# Mutations of a helical minibinder directed at LsrG

A loop proline sits between two binder helices at the site studied here on LsrG, an autoinducer-2 (AI-2) modifying protein from Planctomycetales. The binder is an 83-residue minibinder. All structures and binding changes below are computed predictions, not laboratory measurements.

Target sequence: MFCINVVLRVHEESKANEITDLLRKAGQLSRLEPGCLRFEVYHDNNDPQNLLLCEHWEDKEAWEVHKHAEAFTTIYQPQVLPHVDRTPYFCSLVE

Starting design: GASFSSEGEEEAAFQAMLREMRRLQEQAEIEGIPFNEQDIAFILRAIRRVGRRYGLSEEQVEAKVELLRRLLERRLERLRRRQ

This is the structural model for those sequences.
Amino acid sequence: MFCINVVLRVHEESKANEITDLLRKAGQLSRLEPGCLRFEVYHDNNDPQNLLLCEHWEDKEAWEVHKHAEAFTTIYQPQVLPHVDRTPYFCSLVE
Amino acid sequence: GASFSSEGEEEAAFQAMLREMRRLQEQAEIEGIPFNEQDIAFILRAIRRVGRRYGLSEEQVEAKVELLRRLLERRLERLRRRQ
Repeated sequence: MFCINVVLRVHEESKANEITDLLRKAGQLSRLEPGCLRFEVYHDNNDPQNLLLCEHWEDKEAWEVHKHAEAFTTIYQPQVLPHVDRTPYFCSLVE
Repeated sequence: GASFSSEGEEEAAFQAMLREMRRLQEQAEIEGIPFNEQDIAFILRAIRRVGRRYGLSEEQVEAKVELLRRLLERRLERLRRRQ
């Protein structure tokens, strides 16, 4: 299992709702990918500019496929990334 | 073949193959068709046609198809373990 958790800091508060909606759509598309085990978007209750992505992929190869898929190429990369600071954490699940 | 395909053209072809796979999965869900080996075979045939239409060589098509086959088969195995 390949796990990545991402903290996204939206640059401008006025765009936070738009970015959240885009991430909702990217999540819907990502979960249709056969290698996607989990794709969750969390919005910080105390700060509208903070979002957390929790992603589980079958393996690193599935995650490489994701970087070519609609969620990444049409939404995340061109529409989300220009408006956020991204801090990725490549993780192992602790049981 | 490989001599006619650029990285950008190969990328566009792969994106189109992934879009077709997503489209077929959504259609099957709408129609209530259960996911099984016959659906995997159907999806793989469709994405081969897309890859060829975009001008990929047979080697390029089969490399991407094999990758997606493994992911689809693993998904089917996971679904069956939950039943």

The proline is target P34. Binder helix 1 runs past it, meeting target L29 and L32 and the stretch from V65 to T73, while helix 3 reaches P34, V65 and the acidic E58 and E61. Each mutant is made from, and compared with, the best design so far, called the incumbent. Mutations always refer to the binder.

## R22H/L68F

In helix 1, R22 lies against target L29 and L32 and forms a salt bridge with E70; in helix 3, L68 grazes target V65. In the prediction, R22H/L68F seems unfavorable to binding. The mutant cannot be placed reliably, so neither mutation can be singled out, and the starting design remains the incumbent.

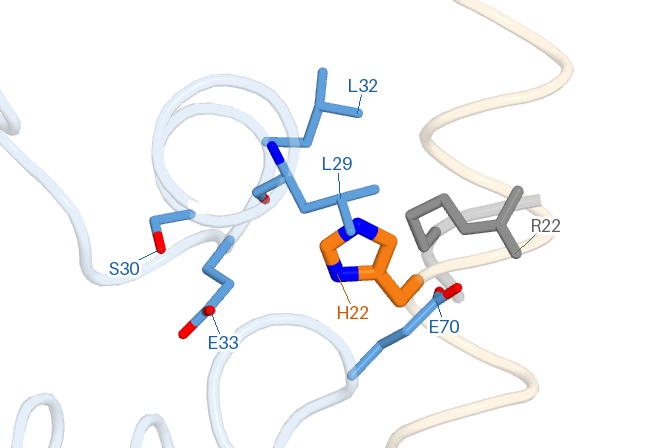
R22H, with the old side chain in gray, the new one in orange, and target L29, S30, L32, E33 and E70 in blue. Each close-up shows one of several predicted models, with close polar atoms joined by dashes; the text follows the consensus of the predictions, so the two can differ.

## L18V

L18, in helix 1, rests on target V65, H68 and A69. Predicted affinity following L18V decreases relative to the incumbent, and the mutation is dropped. No dependable pose emerges, but the shorter, β-branched valine plausibly fails to span this patch.

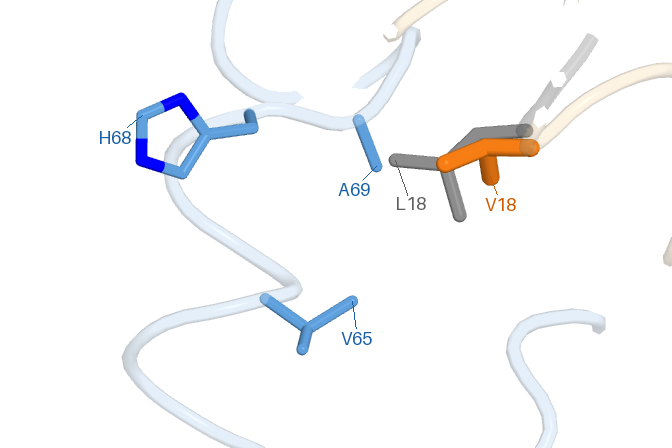
L18V beside target V65, H68 and A69.

## E26M

E26, further along helix 1, only brushes target L32. Once E26M is introduced, the modelled interaction strengthens greatly, and the mutant becomes the incumbent. M26 packs against L32, although binder R75 loses its hydrogen bond to that residue's backbone. A flexible nonpolar side chain probably covers the leucine better than a carboxylate can.

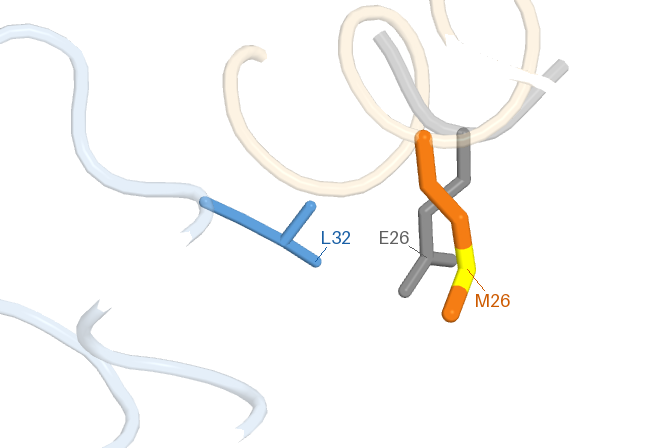
E26M beside target L32.

## Q25M/R75K

Q25 in helix 1 hydrogen-bonds to the backbone of target L32. R75 in helix 3 now bonds to the backbone of target R31 and touches L32 and P34. One would expect the Q25M/R75K mutant to bind more tightly than the incumbent, and both mutations are kept. M25 and K75 each lie on target P34; the backbone bonds disappear, as do the contacts of binder R22 with target L29 and binder L71 with target E58. Nonpolar packing around the proline may outweigh these losses, though the credit cannot be divided.

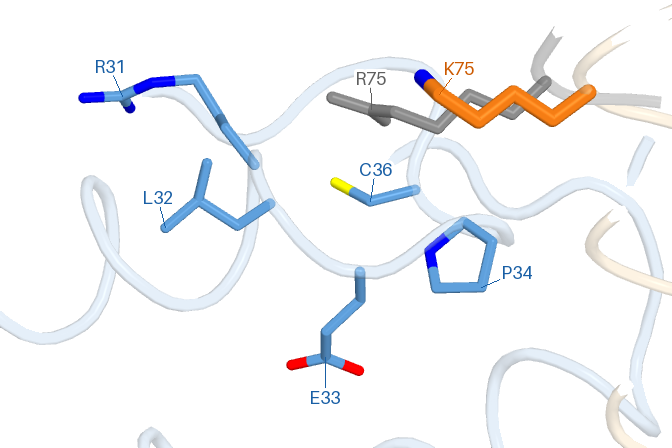
R75K beside target R31, L32, E33, P34 and C36.

## E11Q

E11, early in helix 1, touches target H68 and hydrogen-bonds to it. Placed in the incumbent, E11Q seems inconsequential for predicted binding and is not retained. Q11 keeps the packing without the bond, while binder Q15 gains contact with target H68 and binder L71 with target E58, perhaps in compensation.

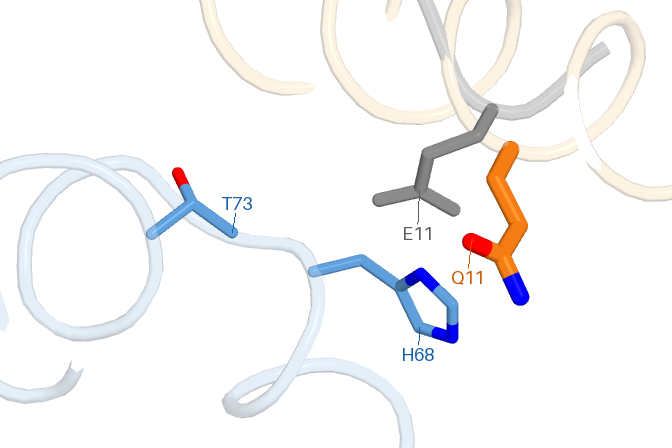
E11Q beside target H68 and T73.

## R22K/R74E

R22 contacts target L32 and pairs with E70, while R74 in helix 3 lies on target E58 and now pairs with D59. Computed affinity following R22K/R74E decreases sharply, so the incumbent stands. K22 preserves the arginine's contacts, whereas E74 brings a negative charge close to E58 and D59. Elsewhere, binder M26 registers renewed packing on target L32, and binder R19 leaves target E70. Repulsion at position 74 is the likeliest cause, although it is not tested alone.

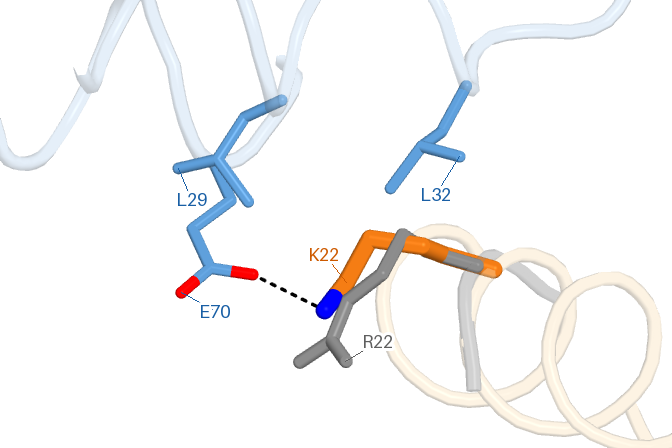
R22K beside target L29, L32 and E70.

## F14Q

F14 in helix 1 leans on target H68. Once F14Q is introduced, the predicted interaction weakens greatly, and the mutation is discarded. The complex has no reliable geometry, which suggests that a flexible amide substitutes poorly for the aromatic ring.

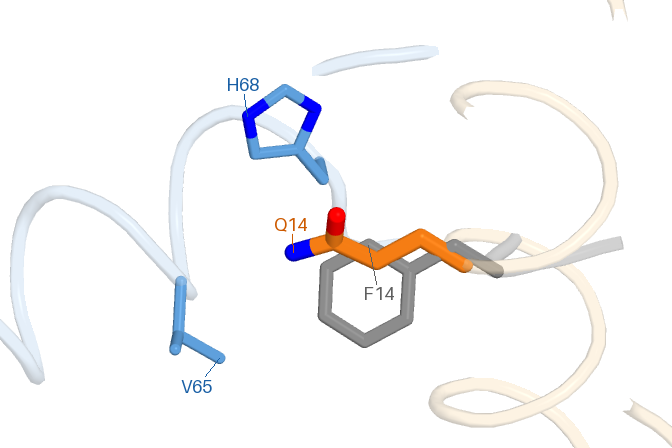
F14Q beside target V65 and H68.

## L18Q/R74L

L18 covers target V65, H68 and A69, and R74 engages target E58 and D59. One would expect the L18Q/R74L mutant to bind far more weakly, and the incumbent is unchanged. No trustworthy pose results. Added polarity at 18, lost charge at 74, or both could be responsible.

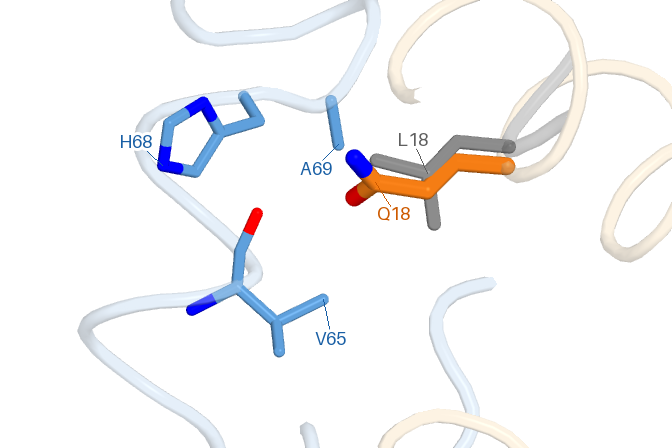
L18Q, with the mutant laid onto the earlier pose, beside target V65, H68 and A69.

## L68N

Binder L68 makes only glancing contact with target V65. In the model, L68N seems highly unfavorable to binding and is set aside. The mutant has no settled placement, and so marginal a contact does not explain the loss. The leucine may support the binder's own helical packing, for which asparagine is poorly suited.

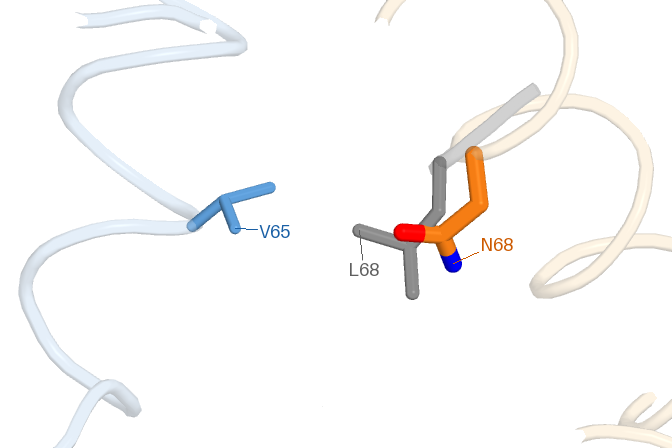
L68N, with the mutant laid onto the earlier pose, beside target V65.

## R22I

R22 still touches target L32 and forms its salt bridge with E70. Predicted affinity following R22I increases, making this mutant the incumbent. I22 sits against target L32 and E33, and binder M26 again packs on L32. The salt bridge appears dispensable when a compact hydrophobic side chain helps enclose the leucine.

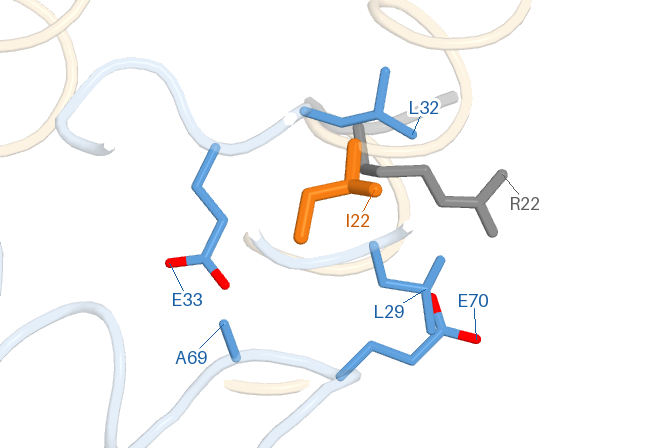
R22I beside target L29, L32, E33, A69 and E70.

## F14Q revisited

In the new incumbent, F14 remains against target H68. Once F14Q is introduced here, the computed interaction weakens greatly, and phenylalanine stays. Q14 makes no lasting contact and the binder shifts: Q15 moves from target T73 to H68, and I22 reaches target V65 and H68. Binder E11 loses its hydrogen bond to H68, and binder L18 leaves V65. The ring therefore seems to help hold helix 1 in register.

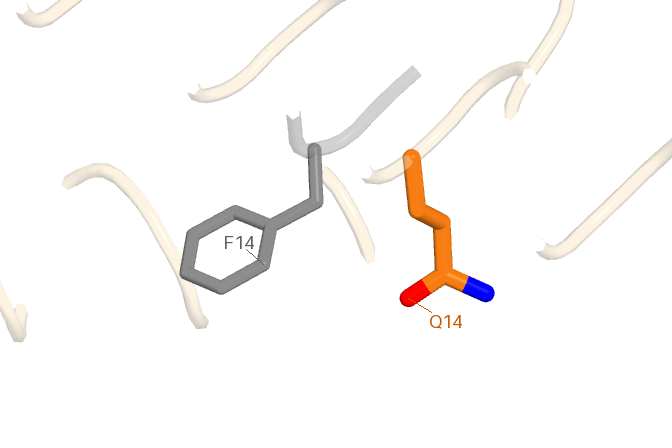
F14Q, with the old binder laid onto the new pose and no target residue near enough to draw.

## E11N

E11 retains its packing and hydrogen bond with target H68. One would expect the E11N mutant to bind more weakly than the incumbent, and it is not adopted. N11 touches H68 without bonding, and binder Q15 gains contact with H68. Because glutamine loses the same bond without penalty, asparagine's shorter reach or lower helix propensity is the likelier explanation.

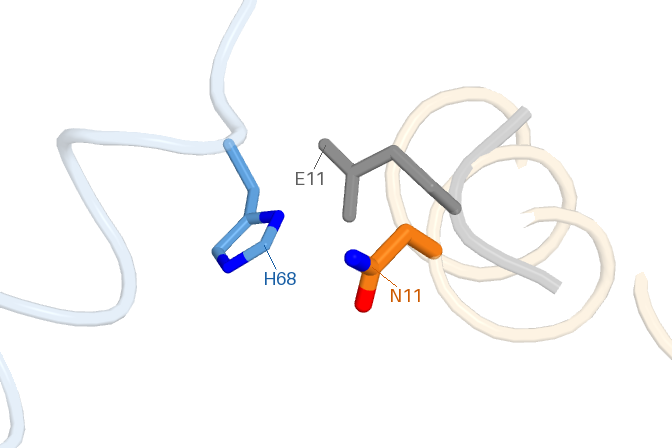
E11N beside target H68.

## Q15R/L18E

In helix 1, Q15 touches target T73, and L18 covers target V65, H68 and A69. According to the prediction, Q15R/L18E is strongly unfavorable to binding, and the pair is rejected. No credible pose is found. Burying a carboxylate at 18 would be costly, consistent with the other replacements of this leucine, but R15 may contribute.

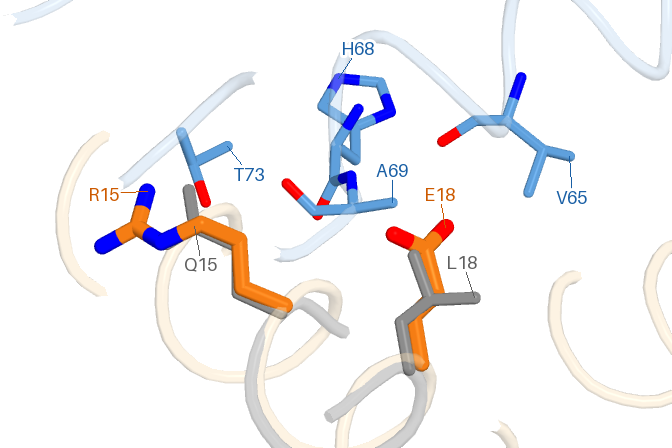
L18E and Q15R beside target V65, H68, A69 and T73.

## F14T/I22Y

F14 meets target H68, and I22 meets target L32 and E33. Modelled affinity following F14T/I22Y falls steeply, leaving the incumbent in place. T14 still touches H68, while Y22 keeps E33 but exchanges L32 for target A69. Binder L68 gains packing on target V65, and binder R74 a salt bridge with target E58. Either the missing ring at 14 or the reduced cover of L32 could account for the decline.

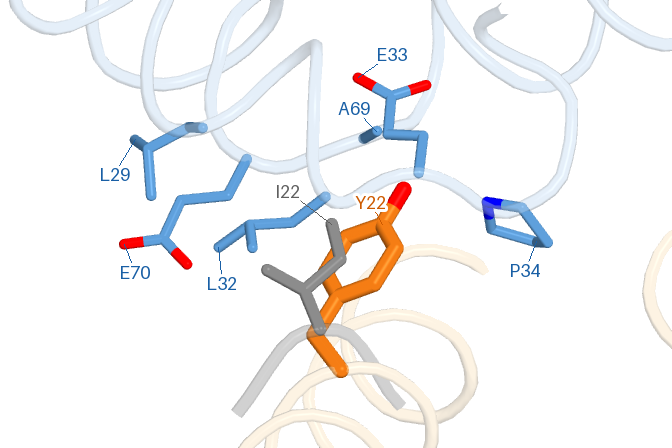
I22Y beside target L29, L32, E33, P34, A69 and E70.

## K75V/R78L

Late in helix 3, K75 rests on target P34. Binder R78 hydrogen-bonds to that proline's backbone, lies against target L37 and pairs with E58. Once K75V/R78L is introduced, the predicted interaction weakens greatly, and neither mutation is kept. The mutant's placement is uncertain. Leucine cannot reproduce the arginine's polar bonds, and valine may strain the helix, but these effects are not separated.

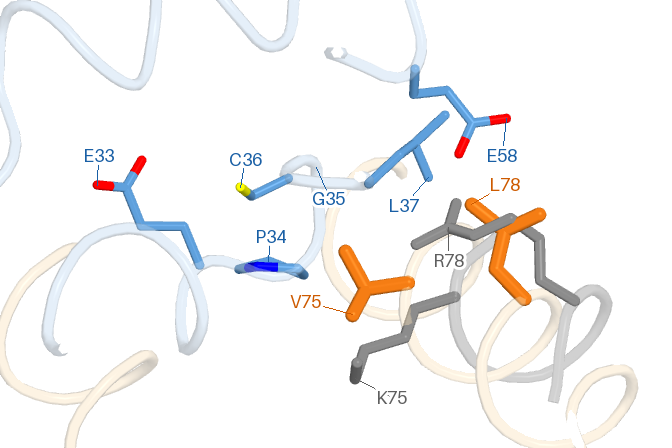
R78L and K75V, with the mutant laid onto the earlier pose, beside target E33 to L37 and E58.

## F4A/D39L

Neither F4, in the N-terminal loop, nor D39, in helix 2, contacts the target consistently. One would expect the F4A/D39L mutant to bind more tightly, and it becomes the incumbent. The new residues also lack steady contacts, so the interface does not explain the gain; an effect on the binder's own fold is possible.

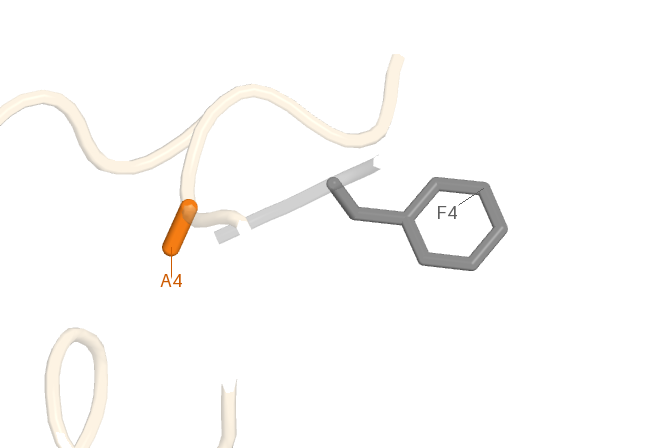
F4A, with the old binder laid onto the new pose and no target residue within drawing range.

## G1S/S3G

G1 and S3 belong to the same loop and have no stable target partners. G1S/S3G seems inconsequential for computed binding and is not carried forward. Both positions stay disengaged, as might be expected of a flexible terminus.

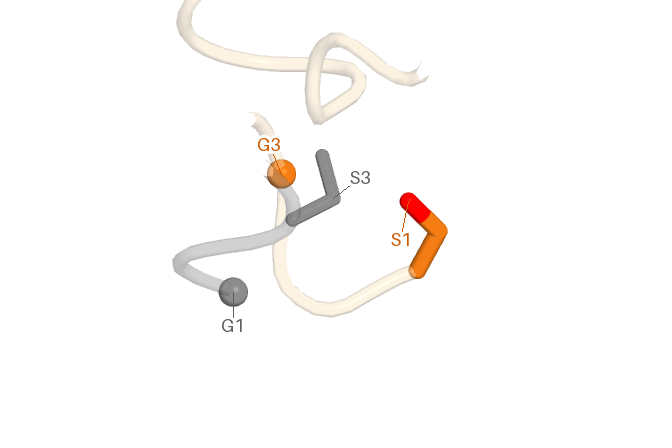
G1S and S3G, with the old binder laid onto the new pose and no target residue nearby.

## A2S

A2, between them, likewise makes no persistent contact. Predicted affinity following A2S is about maintained, and the incumbent is retained. Serine finds no steady partner either, which probably explains the indifference.

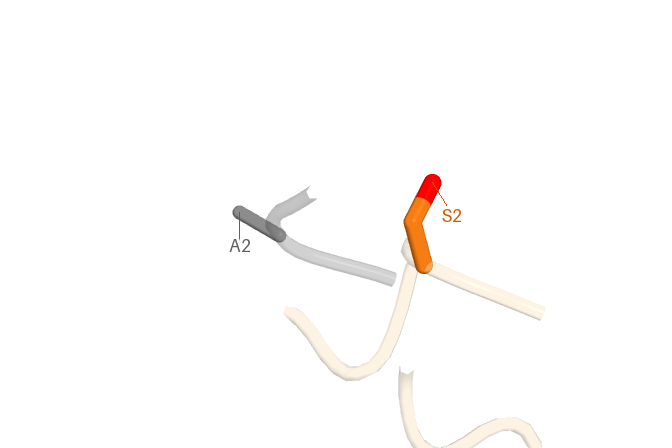
A2S, with the old binder laid onto the new pose and no target residue close enough to show.

## S5V/M25Q

Loop residue S5 has no regular target contact, and M25 by now only skims target L32. Once S5V/M25Q is introduced, the modelled interaction weakens greatly, and the mutant is discarded. V5 remains disengaged, Q25 recovers its hydrogen bond to the L32 backbone, and binder R74 switches its salt bridge from target D59 to E58. Together with Q25M/R75K, this suggests that nonpolar character at 25 is worth more than the bond, although neither mutant isolates the position.

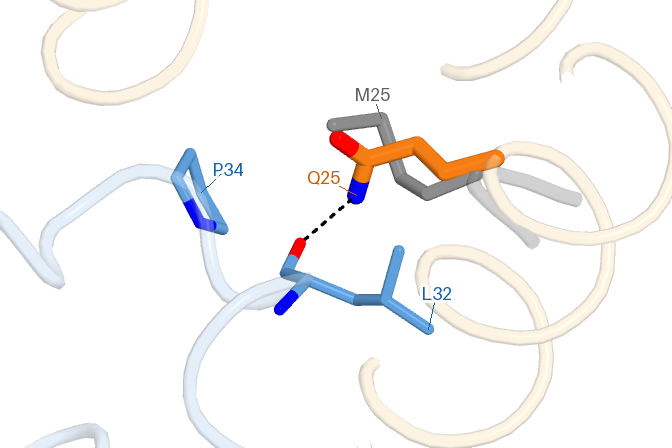
M25Q beside target L32 and P34.

## The resulting design and the preferences of the site

The best design carries F4A/R22I/Q25M/E26M/D39L/R75K. It is predicted to bind far better than the starting design, with a confidently modelled interface.

Final sequence: GASASSEGEEEAAFQAMLREMIRLMMQAEIEGIPFNEQLIAFILRAIRRVGRRYGLSEEQVEAKVELLRRLLERKLERLRRRQ

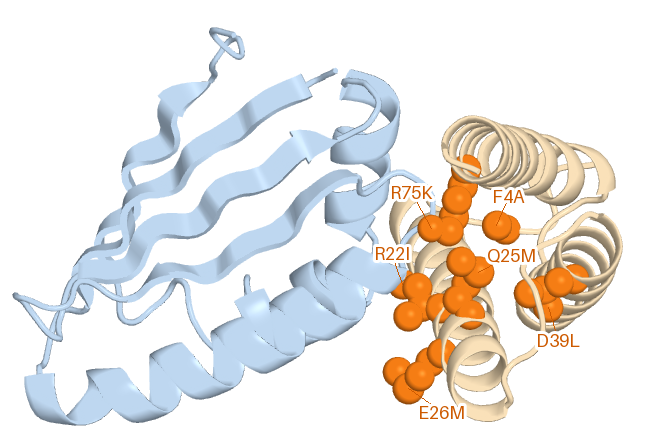
The whole final complex, with the target in pale blue, the binder in pale orange and the side chains that differ from the start as orange spheres.

The predictions favor nonpolar side chains around target L32 and P34. The clearest cases are methionine at binder position 26 and isoleucine at 22, with less direct support for methionine at 25; binder M21, L71, L72 and K75 surround the proline. Against target V65, H68 and A69, they favor phenylalanine at 14 and leucine at 18, with glutamate or glutamine at 11. Toward the acidic target residues E61, D59 and E58, the favored design keeps arginine at 70, 74 and 78 respectively, though none is tested alone.

The same predictions argue against smaller or polar residues at 14 and 18, asparagine at 11 or 68, and probably any loss of positive charge at 74 or 78. The first three binder positions appear to tolerate small substitutions.